Engineer: The target is an Hpt domain-containing protein from Chitinophaga, with this sequence: MIHFELTHTQQELDLPVAVIVEILEASMRELNKAVSILETSYAAKDHSAIKSIAHKIHGMSMTIRLEELSGLTASIQQMEPEEILSSPIVQQTVEEIRYTQSLISKHLP

The starting design is an 81-residue minibinder: MEVRRRIRRILRVGRRFFPGAGIDEFADYIEGAVDRGETDDELDEFVEDAIDFATSDDDDDSSNAVYIGRLMRRVLRESAQ

Co-folded model of the target and the binder:
Amino acid sequence: MIHFELTHTQQELDLPVAVIVEILEASMRELNKAVSILETSYAAKDHSAIKSIAHKIHGMSMTIRLEELSGLTASIQQMEPEEILSSPIVQQTVEEIRYTQSLISKHLP
Amino acid sequence: MEVRRRIRRILRVGRRFFPGAGIDEFADYIEGAVDRGETDDELDEFVEDAIDFATSDDDDDSSNAVYIGRLMRRVLRESAQ
């Protein structure tokens, strides 16, 4: 399974390496915000907010080829409210974000 | 031209990373210039104008628009070398 591969991101974006690094730094910041929203929304049992942030994470993941995260967030968007709140999917998504960030960070200054 | 393709990719990044009306207005302005076939020099001017306009506000959407615009300026400058 593919969590993050720099060569795949480079192929997808076809931008100068310095620009790709900037985009990856931005993704780290946006993923931090996304974790906070996921955790807050799950604690509040706010399935609509969870789906909304999953939609954003999915768009980012497709853009820079975060394939596992893309799959998890696509699943959240398709799930019933009760299923989202009663399953481990939100926690699994937070764990995947943190793992993905650990991989991305290896390419950042 | 390759630079136009790269500008469109940066626009997609902006729309996907920072969804919102402010980013959409910024992106629509630049995308319009690209679609009309403006020259690279004219595109650089359109990006500069859009950054200046976004800088007049200090909310998150304006900061994100400035950030995306600066990536575009970098691509435009590298293509001119």

How does it sit?

Analyst: All structures and binding effects here are predicted, not measured. The binder leans on its first and fourth helices. From the first, Phe17 nestles among target Ile23, Ala26, Ser27, Met60, Thr63 and Ile64, while Arg5, Arg6, Arg9 and Ile10 follow the target stretch from Glu12 to Pro16. From the fourth, Tyr67, Leu71 and Arg74 face the target helix around Glu22.

Engineer: What do Glu31Asp, Asp44Arg and Arg74Ser do?

Analyst: Predicted affinity decreases. Binder positions 31 and 44 have no lasting target contact either way. Arg74 lies against target Val19 and forms a salt bridge with Glu22, whereas serine only grazes Val19, which may account for the loss.

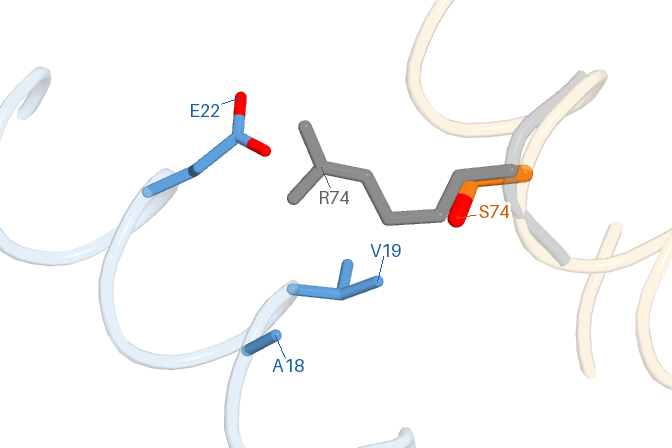
Arg74Ser beside target Val19 and Glu22, with the old side chain gray, the new one orange and target residues blue. In every panel, a dashed line is a polar contact in that particular model; the text counts only contacts that most of the models share.

Engineer: And Phe17Leu, Arg74Lys and Glu78Tyr?

Analyst: That variant is expected to be a much weaker binder. Lys74 keeps the salt bridge to target Glu22, and Tyr78 settles against target Pro16. Leu17, however, retains only Met60 from the ring's target pocket, so an underfilled pocket is the likely cause.

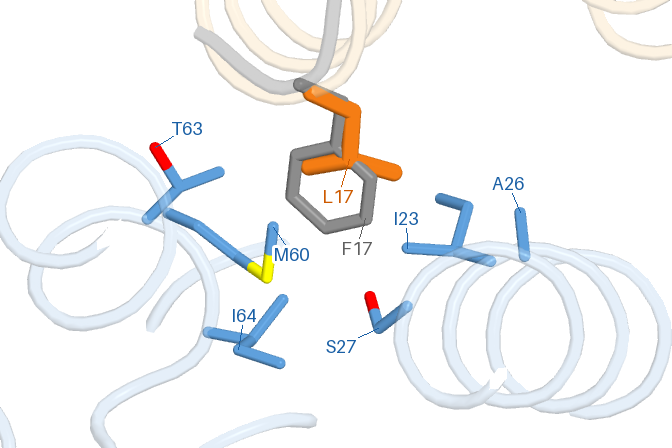
Phe17Leu among target Ile23, Ala26, Met60 and Ile64.

Engineer: What about Arg5Asn, Arg6Met and Phe17Arg?

Analyst: Predicted affinity is far lower, and no reliable binding arrangement emerges. The swaps remove two arginines that bond to target Asp14 and put a charge where the ring meets a largely nonpolar pocket. Either could be costly.

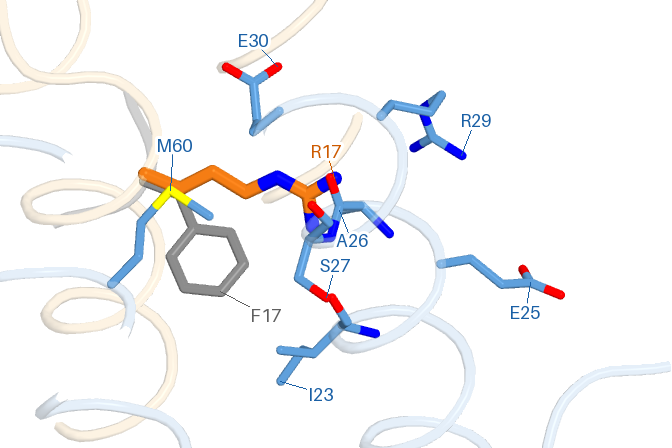
Phe17Arg overlaid on the earlier pose, near target Ile23, Glu30 and Met60.

Engineer: How do Arg6Ile, Arg16Val and Pro19Tyr fare?

Analyst: They are expected to hurt badly. Ile6 still meets target Leu15 and Pro16 but cannot hydrogen-bond to the Asp14 backbone. Tyr19 loses proline's contact with target Lys56, and binder Arg74 leaves target Val19. Val16 adds target Met60, apparently too little compensation.

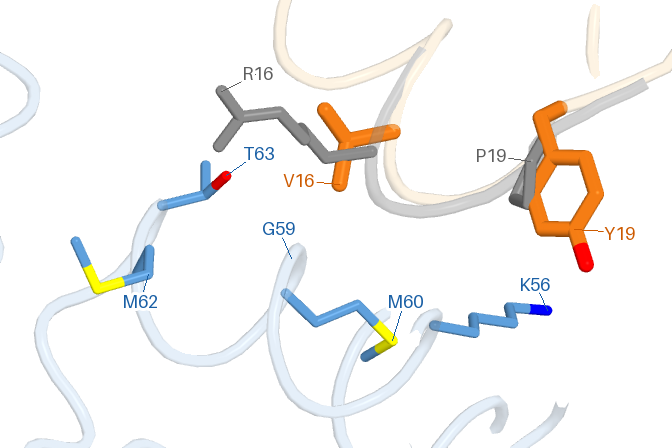
Arg16Val and Pro19Tyr with target Lys56, Gly59 and Met60.

Engineer: What happens with Arg4Pro, Arg6Ser and Arg74Ser?

Analyst: Predicted affinity increases, and this becomes the working design. Binder Met1 gains contact with target Pro16, perhaps because Pro4, itself off the interface, reshapes the start of the helix. Yet the serines give up bonds to target Asp14 and Glu22, and binder Arg9 leaves target Leu13, so the contacts explain the gain poorly. Arg74Ser now appears in both a loss and a gain, leaving its own effect unclear.

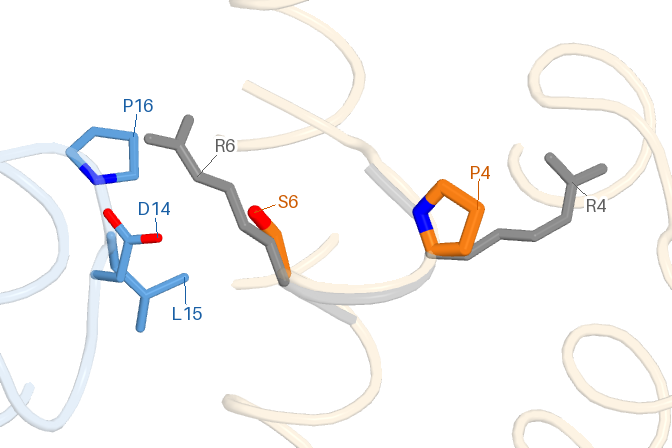
Arg6Ser and Arg4Pro with target Asp14, Leu15 and Pro16.

Engineer: From there, what about Ser6Asp, Phe17Glu and Glu78Arg?

Analyst: Predicted affinity decreases sharply, with no dependable pose. In the working design, Phe17 fills its pocket and makes a backbone hydrogen bond to target Lys56. Burying glutamate there is probably expensive, and Asp6 might repel target Asp14.

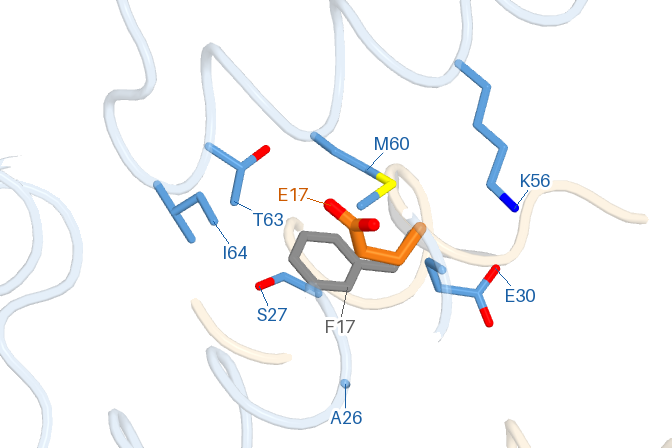
Phe17Glu overlaid on the earlier pose, near target Ala26, Lys56 and Met60.

Engineer: And Val13Gln, Val75Glu and Glu78Met?

Analyst: A far weaker binder is expected, and its placement is uncertain. Binder Val13 rests on target Ile23, and Val75 skims target Leu15, Pro16 and Val19. Polar replacements plausibly suit these greasy surfaces poorly.

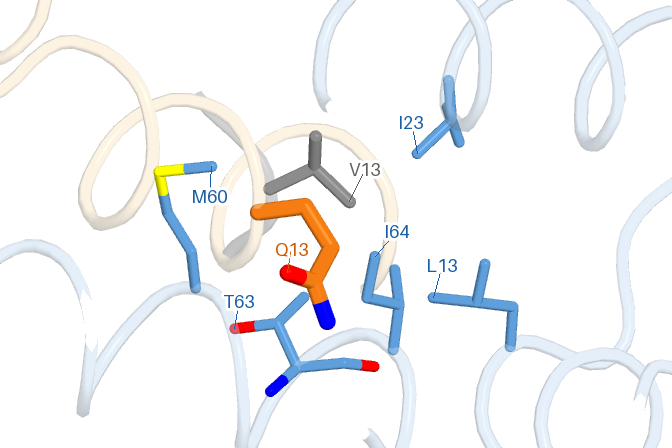
Val13Gln overlaid on the earlier pose, among target Leu13, Ile23 and Thr63.

Engineer: What comes of Arg9Asn, Phe18Tyr and Glu25Asp?

Analyst: They are expected to help, and all three join the working design. Arg9 hydrogen-bonds to the target's Glu12 backbone and touches Leu15; the shorter Asn9 bonds to the backbone of target Leu13 and lies against that residue, as binder Val13 now does too. Tyr18 keeps the contact with target Glu30, Asp25 stays off the interface, and binder Pro19 loses target Lys56. A closer fit around Leu13 may be the benefit, though no swap is isolated.

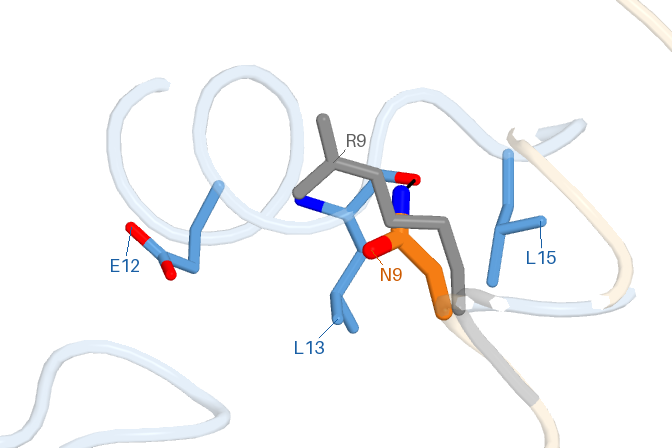
Arg9Asn beside target Glu12, Leu13 and Leu15.

Engineer: How about Arg5His, Ser6Tyr and Leu71Tyr?

Analyst: Predicted affinity is much lower, and the binder sits differently. The salt bridge to target Asp14 disappears, and neither His5 nor Tyr6 holds a contact. Leu71 covers target Val19, Glu22 and Ile23, whereas Tyr71 meets Leu15, Pro16 and Val19, suggesting the ring fits the original site poorly.

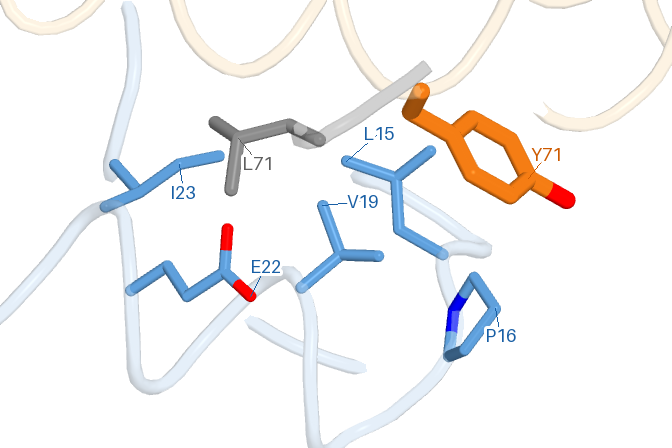
Leu71Tyr with target Leu15, Pro16, Val19, Glu22 and Ile23.

Engineer: And Phe17Thr, Leu71Tyr and Glu78Ile?

Analyst: These are expected to hurt greatly, leaving no trustworthy pose. Threonine is probably too small to span target Ile23, Met60 and Ile64 as phenylalanine does, and binder Tyr71 may add to the trouble.

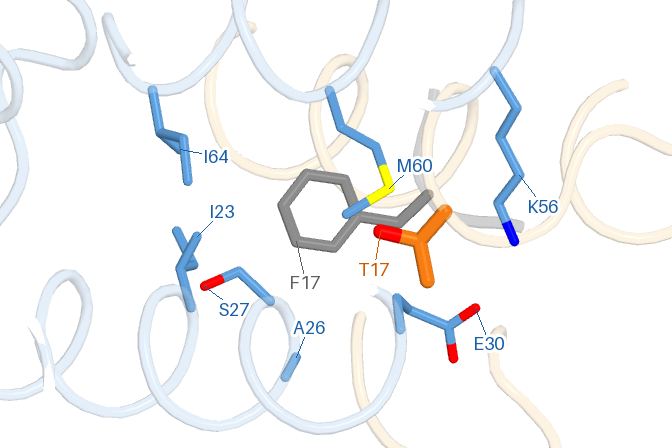
Phe17Thr overlaid on the earlier pose, among target Ile23, Met60 and Ile64.

Engineer: What do Phe17Arg, Tyr67Lys and Glu78Met give?

Analyst: A large decrease in predicted affinity, with the placement unresolved. The binder loses both the pocket-filling ring and Tyr67, which rests on target Ala26 and hydrogen-bonds to the Glu22 backbone. Flexible, charged chains seem poor substitutes.

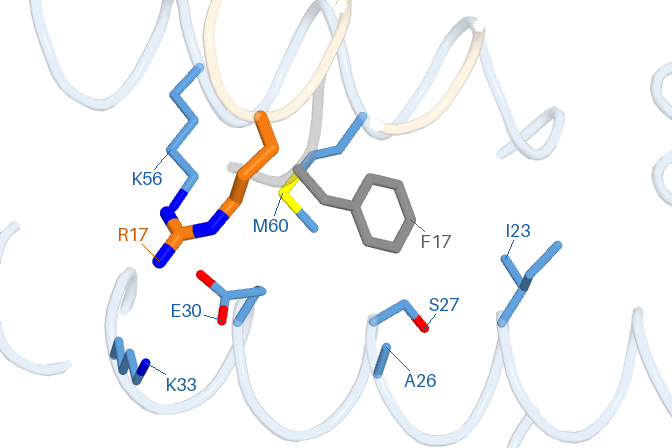
Phe17Arg overlaid on the earlier pose, near target Ala26, Glu30 and Met60.

Engineer: What about Ser6Lys, Ile10Val and Tyr18Pro?

Analyst: This variant is expected to bind much more weakly. Lys6 and Val10 both touch target Leu15, but Pro18 hardly reaches target Glu30. The binder shifts, losing Met1's contact with target Pro16 and Phe17's backbone bond to target Lys56. Proline may distort the loop next to Phe17.

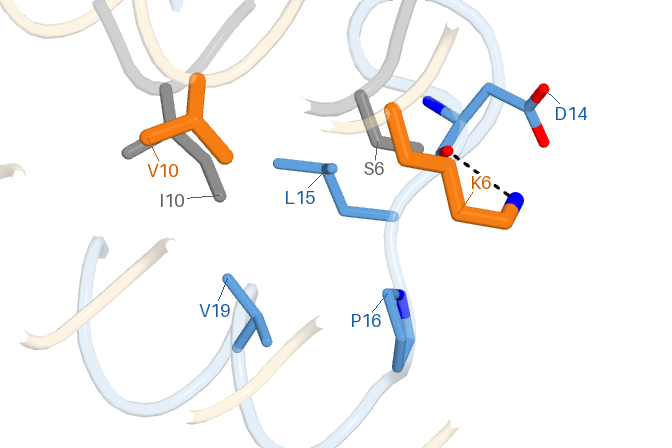
Ser6Lys and Ile10Val near target Asp14, Leu15 and Val19.

Engineer: And Arg12Lys, Arg16Leu and Leu71Arg?

Analyst: Predicted affinity decreases steeply, and the new contacts cannot be assigned reliably. In the working design, Arg12 makes a salt bridge to target Glu12 and a hydrogen bond to its backbone, while Arg16 lies over target Gly59. Disturbing those could matter, as could bringing a charged Arg71 toward target Val19 and Ile23.

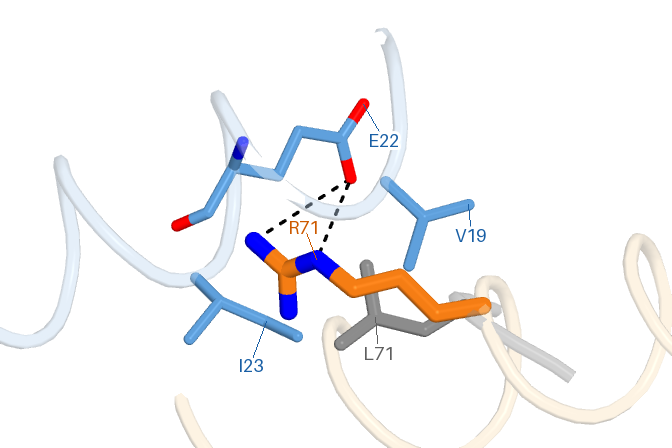
Leu71Arg beside target Val19, Glu22 and Ile23.

Engineer: How do Ser6Ile, Ile10Trp and Phe17Glu turn out?

Analyst: Predicted affinity is far lower, without a settled pose. Glutamate again seems mismatched to the ring's pocket, and tryptophan may be too bulky where binder Ile10 meets target Leu15.

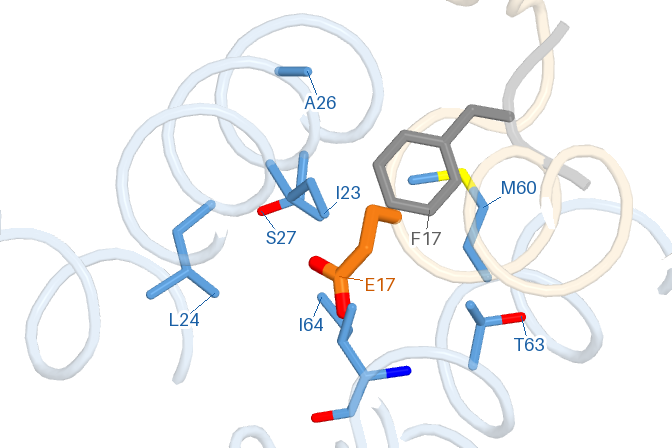
Phe17Glu overlaid on the earlier pose, among target Ile23, Met60 and Ile64.

Engineer: What about Tyr67Phe, Leu71Phe and Glu78Arg?

Analyst: They are expected to hurt severely, and no clear docking results. Phe67 lacks the hydroxyl for bonding to the target's Glu22 backbone, Phe71 may crowd target Val19 and Ile23, and Arg78 reverses a charge beside target Pro16. Their shares cannot be separated.

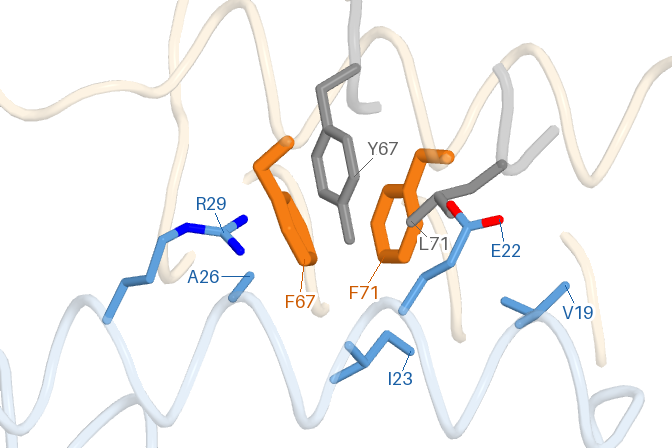
Leu71Phe and Tyr67Phe with target Val19, Glu22, Ile23 and Ala26.

Engineer: And Arg5His, Ser6Val and Leu71Met?

Analyst: A weaker binder is expected. Met71 keeps leucine's partners, binder Val6 and Met1 gain contact with target Leu15, and Val75 reaches target Val19. However, His5 trades the salt bridge with target Asp14 for a hydrogen bond and packing, and binder Asn9 no longer rests on target Leu13. Those losses may outweigh the added contacts.

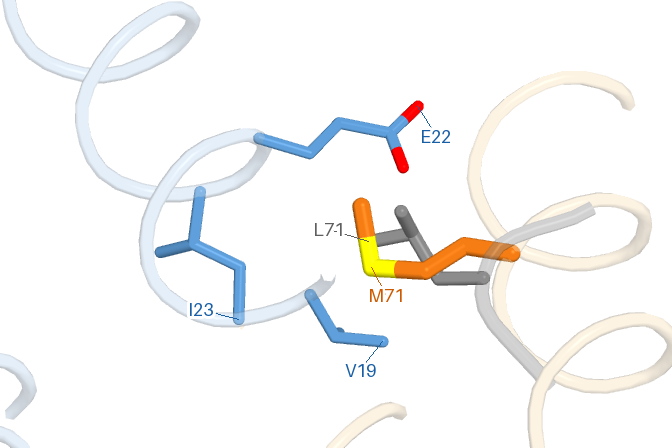
Leu71Met against target Val19, Glu22 and Ile23.

Engineer: What follows from Met1Tyr, Arg12Asn and Val75Trp?

Analyst: Predicted affinity decreases greatly. Both new rings extend their contact beyond target Pro16 to Leu15, but Asn12 forfeits arginine's bonds to target Glu12, and binder Val13 parts from target Leu13. Extra bulk apparently cannot replace those interactions.

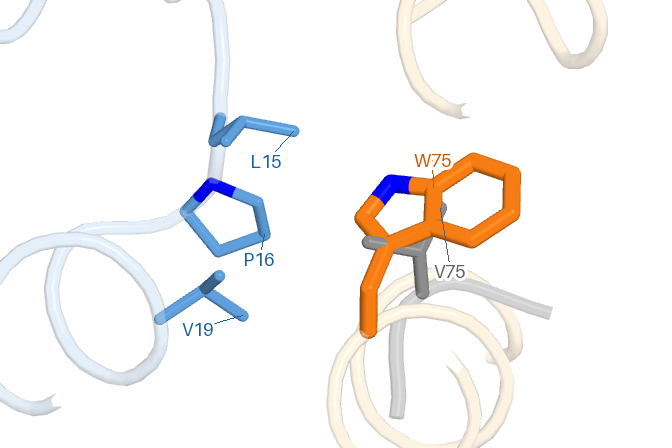
Val75Trp beside target Leu15, Pro16 and Val19.

Engineer: And Arg12Ser, Arg16Tyr and Tyr67Lys?

Analyst: Predicted affinity is much lower. Tyr16 adds target Met60, but Ser12 and Lys67 lose hold of the target. Binder Tyr18 moves from target Glu30 to Ala26, Met1 leaves target Pro16, and Phe17 loses its bond to target Lys56. The missing polar links are a likely cause.

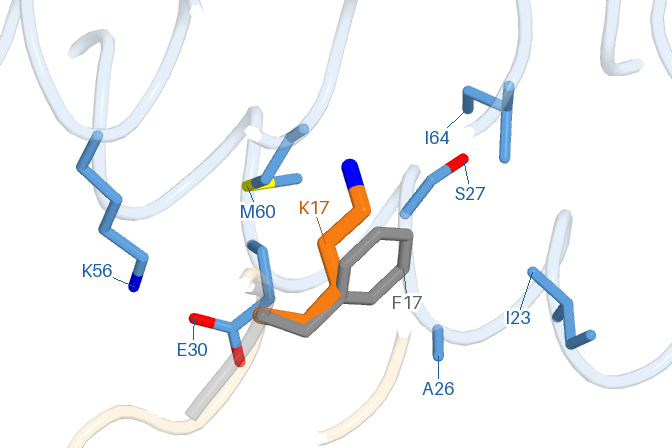
Phe17Lys overlaid on the earlier pose, among target Ile23, Met60 and Ile64.

Engineer: Against the same working design, what about Ser6Val, Phe17Lys and Leu71Phe?

Analyst: That variant is expected to be a far weaker binder, with no convincing placement. Lysine probably cannot replace the ring among target Ile23, Met60 and Ile64, and binder Phe71 may fit worse than leucine.

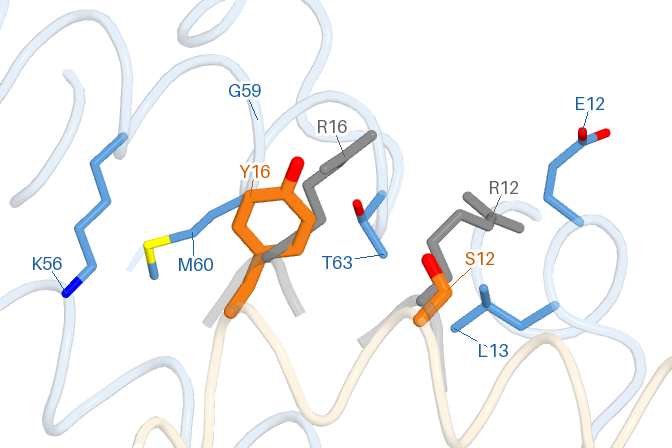
Arg16Tyr and Arg12Ser with target Glu12, Gly59 and Met60.

Engineer: Which design is best overall?

Analyst: The one carrying Arg4Pro, Arg6Ser, Arg9Asn, Phe18Tyr, Glu25Asp and Arg74Ser. Its predicted affinity is far higher than the starting design's, and its interface is modelled with confidence: MEVPRSIRNILRVGRRFYPGAGIDDFADYIEGAVDRGETDDELDEFVEDAIDFATSDDDDDSSNAVYIGRLMRSVLRESAQ

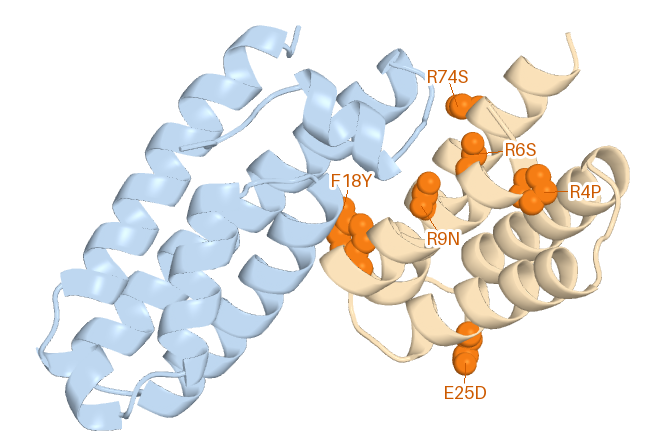
The final complex, with the target pale blue, the binder pale orange and side chains that differ from the start as orange spheres.

Engineer: So what does this target want from a binder?

Analyst: Swaps come in groups, so each preference is an inference. The predictions most consistently favor Phe17 in the pocket around target Ile23, Met60 and Ile64, supported by moderately sized nonpolar side chains at binder Ile10, Val13 and Leu71. Around that core they favor specific polar links: Arg5 to target Asp14, Arg12 to target Glu12, Asn9 to the target's Leu13 backbone and Tyr67 to its Glu22 backbone. Binder position 18 suits an aromatic ring, while serine is accommodated at 6 and 74.

They disfavor smaller or charged residues at binder position 17, rings or arginine at 71, polar replacements for Val13 and Val75, and proline at 18. Extra nonpolar contact is not expected to pay when it comes with the loss of the salt bridges to target Glu12 or Asp14.